A nanobody against a bacterial DUF4242 domain-containing protein

Our starting design is a nanobody that rests all three of its CDR loops against the helices and adjoining loops of a bacterial DUF4242 domain-containing protein.

Here is the target: MAQDGLQTFVIERPIPGVGSFPLARKEGISRASNAAIAQMEGKVEWVHSYLTEVGTVCIYRATDEGQIADHAQLAGAPLGPITAVDRVLPD

And here is the starting binder: QVQLVESGGGSVQAGGSLRLSCAASGNILSLFLVGWFRQAPGKEREGVAALLTRVGSPYYADSVKGRFTVSLDNAKNTVYLQMNSLKPEDTALYYCAAMEPVPGFDWEDEEYYDYWGQGTQVTVSA

Folding the sequences together gives this model.
């Protein structure tokens, strides 16, 4: 159980070619996402994202899965599978 | 199909103010980004300001930061550009443009914008 009421989620977003986007285009993704998070009253936190040739794999903390969907709507981001994370393998 | 109509242009002396309006024919929140571009005689069209409509987050070109403010009135389906401390260099034809949601964009790059108004003239005299 998370101490701050947030749970970790893995989100896959289908964005063909995102790993090869120009820097300015990647920055647009980040700015839109961060602006959406700022409106969500701490219910969503970005941890980090991996960019591939087929999309992003994003790690977020959120109060529930519904907040991940709301974030995607506000940020204009595509949304694929959302997987809740129970544990992390130890070092 | 979205139509954008600019208004509020005119002539003003340096140091004055004008407010431009961009009225959308559709729900402006369904558009992702609404931007203002300008083109002075003999120059390329350039980005001035833009607003992420759903979250109210603005972008500004360095040349207008602190003088121009972009805002949204949802009830009127309209984006505004408040232009203060105008300079002769601000003289241009001002266009409103909008883009639908897309993963990744450069707000200053006109190629990302799907819809364009016909422009409103702003003239700033010394």
């Amino acid at each position: 159980m998370a101490q701050d009421g947030l749970q970790t989620f893995v989100i896959e977003r289908p964005i063909p070619g995102v790993g090869s986007f120009p820097l300015a285009r990647k920055e647009g993704i980040s700015r839109a996402s961060n602006a959406a998070i700022a409106q969500m009253e701490g219910k969503v936190e970005w941890v980090h994202s991996y960019l591939t040739e087929v999309g992003t794999v994003c790690i977020y903390r959120a109060t529930d899965e519904g907040q991940i969907a709301d974030h995607a709507q506000l940020a204009g981001a595509p949304l694929g599978p959302i997987t809740a994370v129970d544990r992390v393998l130890p070092d | 199909q979205v139509q954008l109509v600019e208004s509020g242009g005119g002539s003003v002396q340096a140091g004055g103010s004008l407010r431009l309006s961009c009225a959308a024919s559709g729900n402006i929140l369904s558009l992702f980004l609404v931007g203002w571009f300008r083109q002075a005689p003999g120059k390329e069209r350039e980005g001035v300001a833009a607003l992420l409509t759903r979250v109210g987050s603005p972008y500004y070109a360095d040349s207008v930061k602190g003088r121009f403010t972009v805002s949204l009135d949802n009830a009127k389906n309209t984006v505004y550009l408040q232009m203060n401390s105008l300079k002769p260099e601000d003289t241009a034809l001002y266009y409103c443009a909008a883009m639908e949601p897309v993963p990744g964009f450069d707000w200053e790059d006109e190629e990302y914008y799907d819809y364009w108004g016909q422009g409103t003239q702003v003239t700033v005299s010394a």

Every structure and binding effect we discuss comes from computation rather than measurement. Numbering runs sequentially along each chain, not by an antibody scheme, and substitutions are always in the binder.

CDR1 meets the target's Ala32, Ala75 and Gly76. CDR2 lies along its helical residues from Arg31 to Gln39, plus Gln73 and Leu74. CDR3 covers its Ala24, Arg25 and Gly28 and reaches loop residues Ile15 and Pro78. Each round modifies the best design so far, the current lead.

We begin in CDR3 with p.Pro103Leu and p.Phe105Gln. The proline touches target Ile15 and Pro78 and makes a backbone hydrogen bond to Arg25; the phenylalanine covers target Gly28. The predicted effect on binding, judged against the current lead, is a large reduction. No reliable pose emerges. Losing either the proline's rigidity or the aromatic face could be responsible.

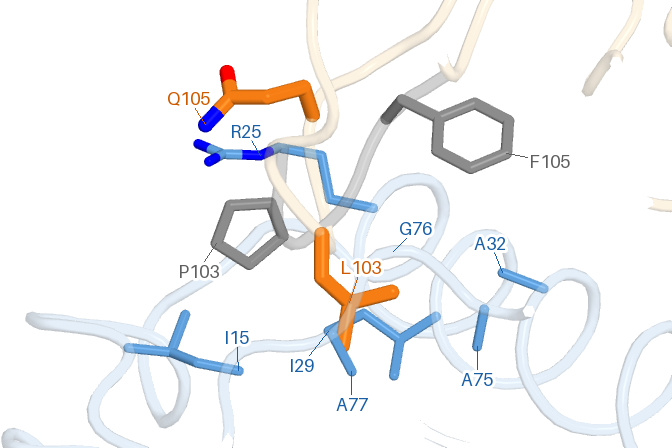
Substitutions p.Pro103Leu and p.Phe105Gln near target Ile15, Arg25 and Ala32, with old side chains gray, new ones orange and target residues blue. Dashes in these pictures mark polar contacts in a single prediction; the text follows the consensus of the predictions, so the two can differ.

Round two pairs p.Val55Ser with p.Tyr59Gln in CDR2. The valine nestles among target Ala35, Ala36, Gln39 and Leu74, and the tyrosine leans on target Arg31. Should the binder carry both, its predicted affinity holds about steady, and the lead stays. Serine keeps only Ala35 and a backbone hydrogen bond to Gln39, while glutamine both touches and hydrogen-bonds to Arg31, perhaps offsetting the lost packing.

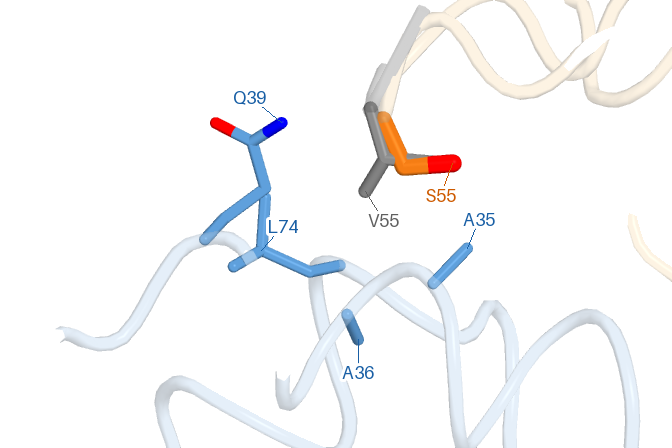
Substitution p.Val55Ser beside target Ala35, Ala36, Gln39 and Leu74.

Next, p.Val55Leu enlarges that same nestled valine. In this event, computed affinity decreases. The complex cannot be placed with confidence, which suggests the niche has little room for a longer side chain.

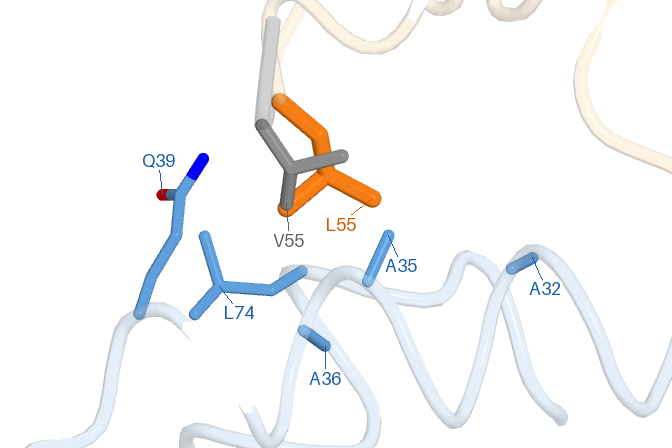
Substitution p.Val55Leu among target Ala35, Ala36, Gln39 and Leu74.

Back in CDR3, we have p.Gly104Tyr and p.Tyr112Phe. The glycine's backbone hydrogen-bonds to target Arg25, and the tyrosine rests against that arginine. The modelled effect is a large reduction in binding, with no dependable pose. Added bulk at 104 may distort the loop, though the missing hydroxyl at 112 could also matter.

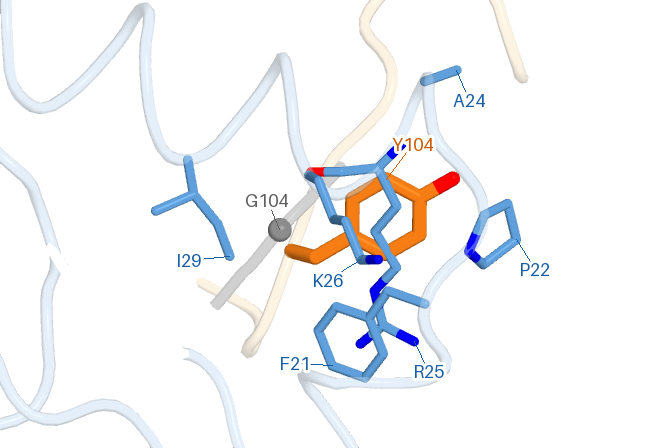
Substitution p.Gly104Tyr, overlaid on the earlier pose, near target Phe21, Arg25 and Ile29.

Round five brings p.Leu52Asp and p.Tyr59Leu to CDR2, where the old residues touch target Ala32 and Arg31, respectively. Should the binder carry these, its affinity is expected to fall sharply. The pose is uncertain. Burying a charge against alanine is probably costly, but we cannot separate the two changes.

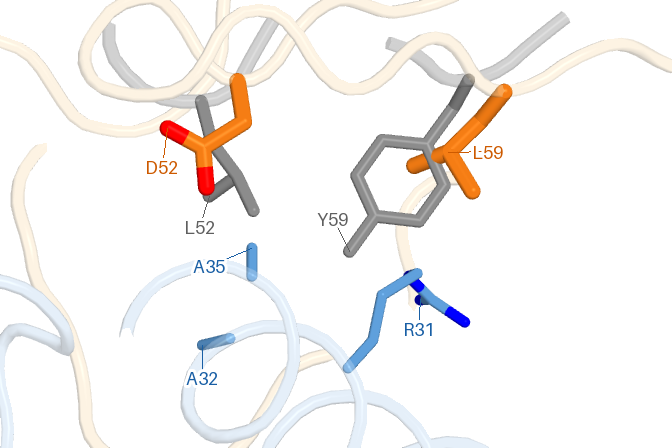
Substitutions p.Leu52Asp and p.Tyr59Leu near target Arg31, Ala32 and Ala35.

Now p.Gly104Glu alone replaces the glycine whose backbone bonds to target Arg25. In this event, predicted affinity drops steeply, and no convincing pose is found. Even a charge complementary to arginine does not help, so the loop probably needs glycine's small size or backbone freedom.

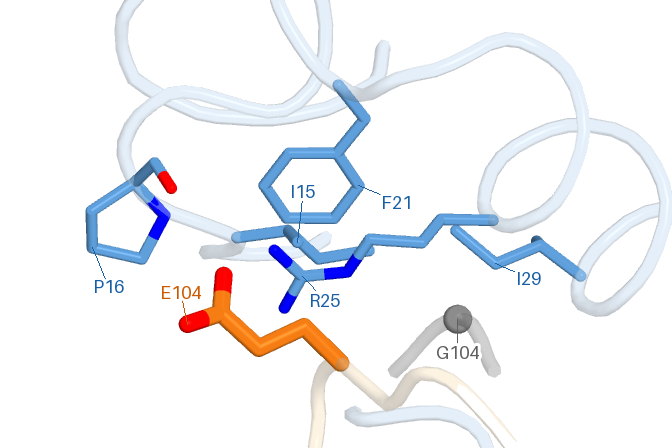
Substitution p.Gly104Glu near target Ile15, Phe21, Arg25 and Ile29.

With p.Gly56Arg we change a CDR2 residue that only grazes target Gln39. The computed effect on binding is roughly neutral, and the lead stays. The arginine finds no lasting partner, as we might expect at the edge of an interface.

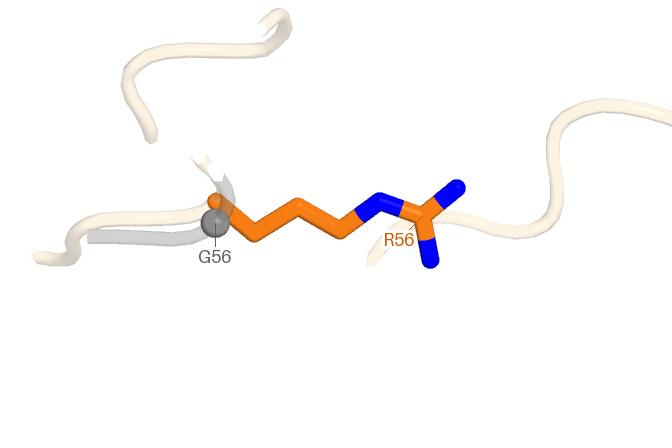
Substitution p.Gly56Arg, with no target residue close enough to draw.

Also in CDR2, p.Arg54Asn replaces an arginine that lies against target Leu74 and hydrogen-bonds to the backbone of Gln73. Should the binder carry it, its predicted affinity falls. Asparagine still touches Leu74 but loses the hydrogen bond, probably for lack of reach.

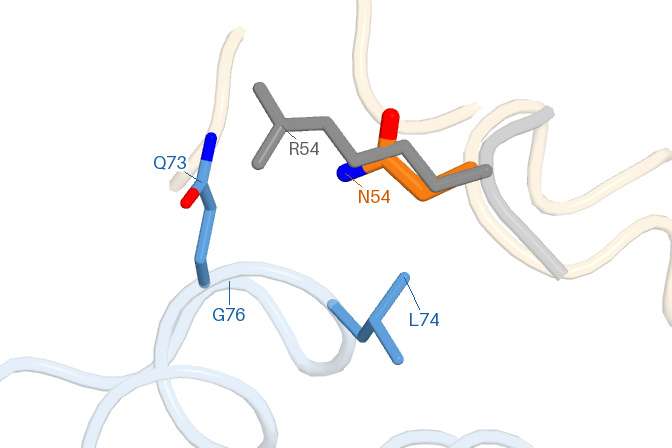
Substitution p.Arg54Asn beside target Gln73, Leu74 and Gly76.

Round nine combines p.Leu31Ile, at a CDR1 position without stable target contact, and p.Gly56Asp, at the glycine skimming target Gln39. With this pair, modelled affinity increases, and both pass into a new lead. Neither new residue holds onto the target. Elsewhere, binder Pro101 gains target Gly76 and binder Phe105 gains target Ala32, while binder Pro103 loses target Pro78. The benefit may be indirect; the contacts do not say which substitution supplies it.

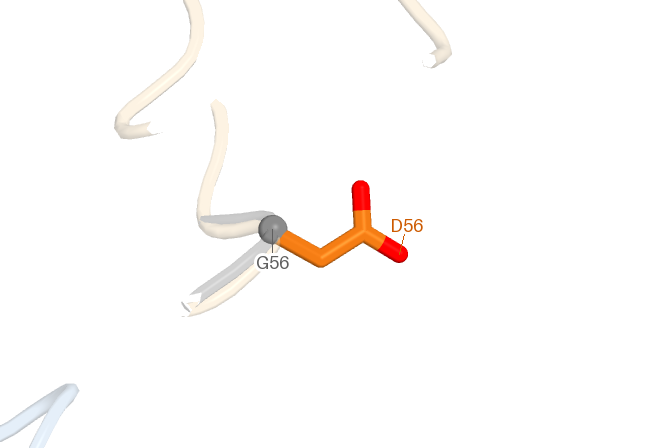
Substitution p.Gly56Asp, with no target residue near enough to show.

In CDR3, p.Pro101Asn replaces the proline now touching target Gly76. The predicted effect, judged against the current lead, is an improvement, and we carry it forward. Asparagine keeps that contact. Binder Phe32 now packs against target Ala32, and binder Pro103 recovers target Pro78, while binder Gly104 and Phe105 give up their Arg25 hydrogen bond and Ala32 contact, respectively. Releasing the proline's constraint may let the loop settle better.

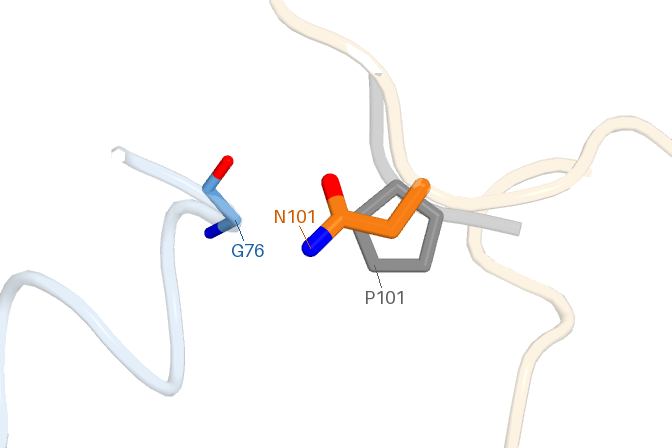
Substitution p.Pro101Asn beside target Gly76.

Then come p.Phe32Leu in CDR1 and p.Tyr59Met in CDR2. The phenylalanine covers target Ala32, Ala75 and Gly76; the tyrosine lies on target Arg31. Should the binder carry both, its affinity is predicted to rise, so this becomes the lead. Leucine only brushes Ala75 and Gly76, methionine keeps Arg31, and binder Leu52 now reaches that arginine too. Smaller or more flexible side chains may let CDR2 seat better, though neither earns the credit alone.

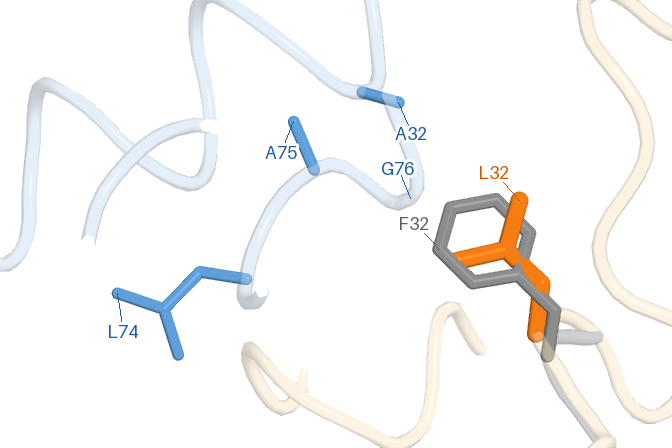
Substitution p.Phe32Leu near target Ala32, Leu74, Ala75 and Gly76.

Round twelve is p.Pro103Trp, at the proline that spans target Ile15 and Pro78 and bonds through its backbone to Arg25. In this event, computed affinity decreases greatly. Tryptophan keeps both packing partners, but the Arg25 bond passes to binder Gly104, and binder Asn101 loses target Gly76. As with leucine earlier, greasy bulk seems a poor replacement for proline's shape.

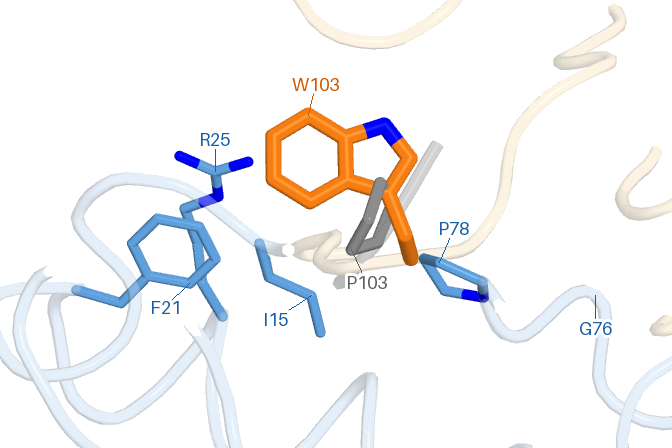
Substitution p.Pro103Trp among target Ile15, Phe21, Arg25 and Pro78.

With p.Arg54Glu we reverse the charge of the residue holding target Gln73 and Leu74. The predicted effect on binding is a large reduction. The pose shifts, the hydrogen bond disappears, and glutamate hardly reaches Leu74. Arginine presumably donates to a backbone carbonyl, which a carboxylate cannot do.

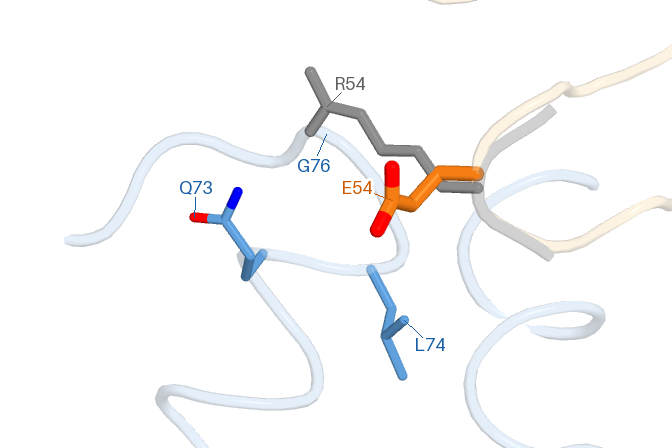
Substitution p.Arg54Glu near target Gln73, Leu74 and Gly76.

Next are p.Leu32His, where leucine brushes target Ala75 and Gly76, and p.Tyr112Glu, where tyrosine rests on target Arg25. Should the binder carry them, its modelled affinity falls a long way. Histidine only skims target Ala32, Ala75 and Gly76, glutamate scarcely meets Arg25, and binder Arg54 loses target Leu74. The tyrosine ring may suit Arg25 better than an opposite charge does, though histidine could share the blame.

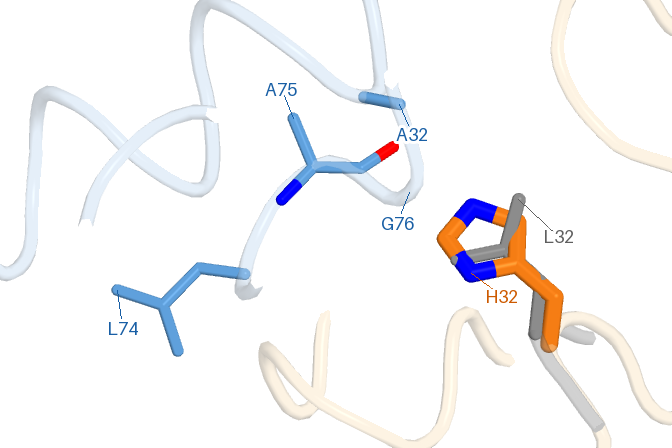
Substitution p.Leu32His near target Ala32, Leu74, Ala75 and Gly76.

Round fifteen joins p.Met59Leu and p.Phe105Arg, whose old residues touch target Arg31 and Gly28, respectively. With these, affinity is expected to decrease sharply, and no trustworthy pose appears. A new positive charge near target Arg25 and Arg31 may be repelled, but branched leucine at 59 also featured in an earlier losing pair.

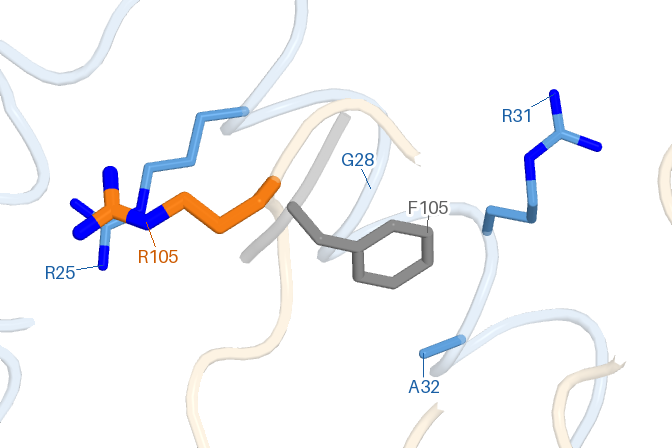
Substitution p.Phe105Arg, overlaid on the earlier pose, near target Arg25, Gly28 and Arg31.

We turn to p.Arg54Asp, again at the contact with target Gln73 and Leu74. The computed effect is a large reduction in binding, and the pose is unresolved. Both acids fare worse than asparagine did against its lead, suggesting that negative charge adds a penalty beyond the lost hydrogen bond.

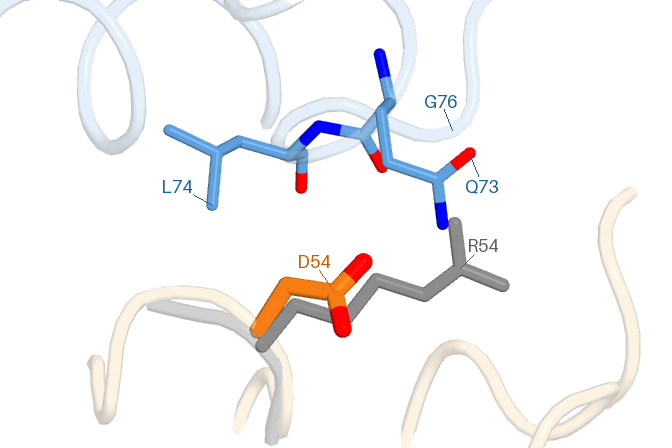
Substitution p.Arg54Asp near target Gln73, Leu74 and Gly76.

Round seventeen pairs p.Asn101His with p.Gly104Tyr. The asparagine touches target Gly76, and the glycine now just grazes target Arg25 and Ile29. Should the binder carry both, its predicted affinity falls steeply. Histidine makes no stable contact. Tyrosine reaches target Ile15, Ile29, Ala77 and Pro78, and binder Phe105 regains target Ala32, but binder Pro103 loses Ile15 and its Arg25 hydrogen bond. The tyrosine may be displacing the proline, although histidine's share is unknown.

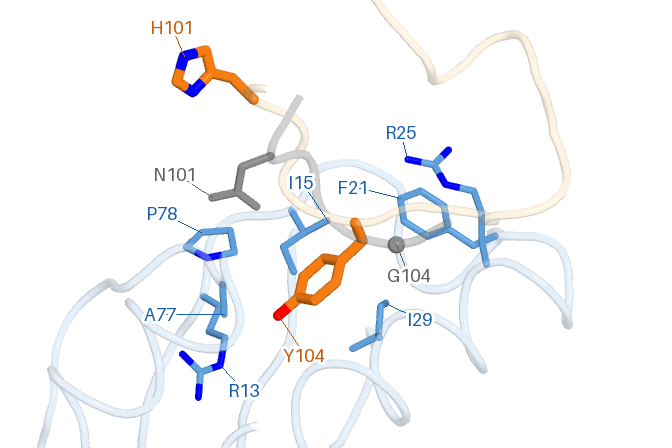
Substitutions p.Gly104Tyr and p.Asn101His near target Ile15, Arg25, Ile29 and Pro78.

The best design overall is the lead from round eleven, carrying p.Leu31Ile, p.Phe32Leu, p.Gly56Asp, p.Tyr59Met and p.Pro101Asn. It is predicted to bind far better than the starting design, with a confidently modelled interface.

Its sequence is: QVQLVESGGGSVQAGGSLRLSCAASGNILSILLVGWFRQAPGKEREGVAALLTRVDSPMYADSVKGRFTVSLDNAKNTVYLQMNSLKPEDTALYYCAAMENVPGFDWEDEEYYDYWGQGTQVTVSA

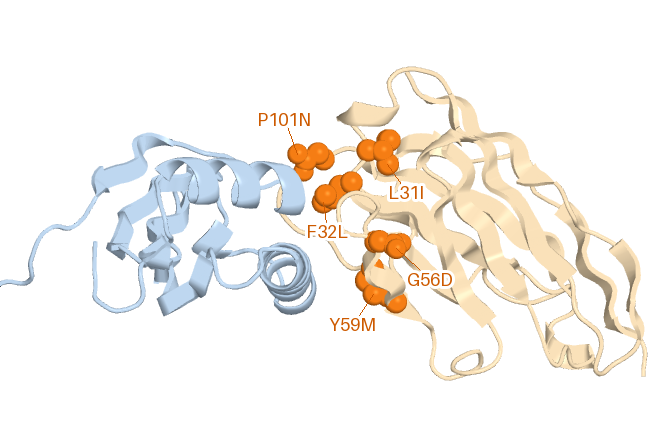
The final complex, with the target pale blue, the binder pale orange and side chains that differ from the start as orange spheres.

So what does this target want? In CDR2, the predictions favor arginine at 54 for the target's Gln73 backbone and Leu74, and a compact residue such as valine at 55, beside its Ala35 and Ala36. On evidence from paired changes, they also favor leucine at 52 and methionine at 59 against target Arg31.

In CDR3, they favor asparagine at 101 by target Gly76, proline at 103 by target Ile15, Arg25 and Pro78, and glycine at 104. Less certainly, they favor aromatic rings at 105 and 112, over target Gly28 and Arg25. Binder Asp106 touches target Ala24 but goes untested, while positions 31, 32 and 56 contribute little direct contact in the final design.

Above all, the predictions argue against acids at 54, a longer side chain at 55, and bulk at 103 or 104, even when it brings new contacts.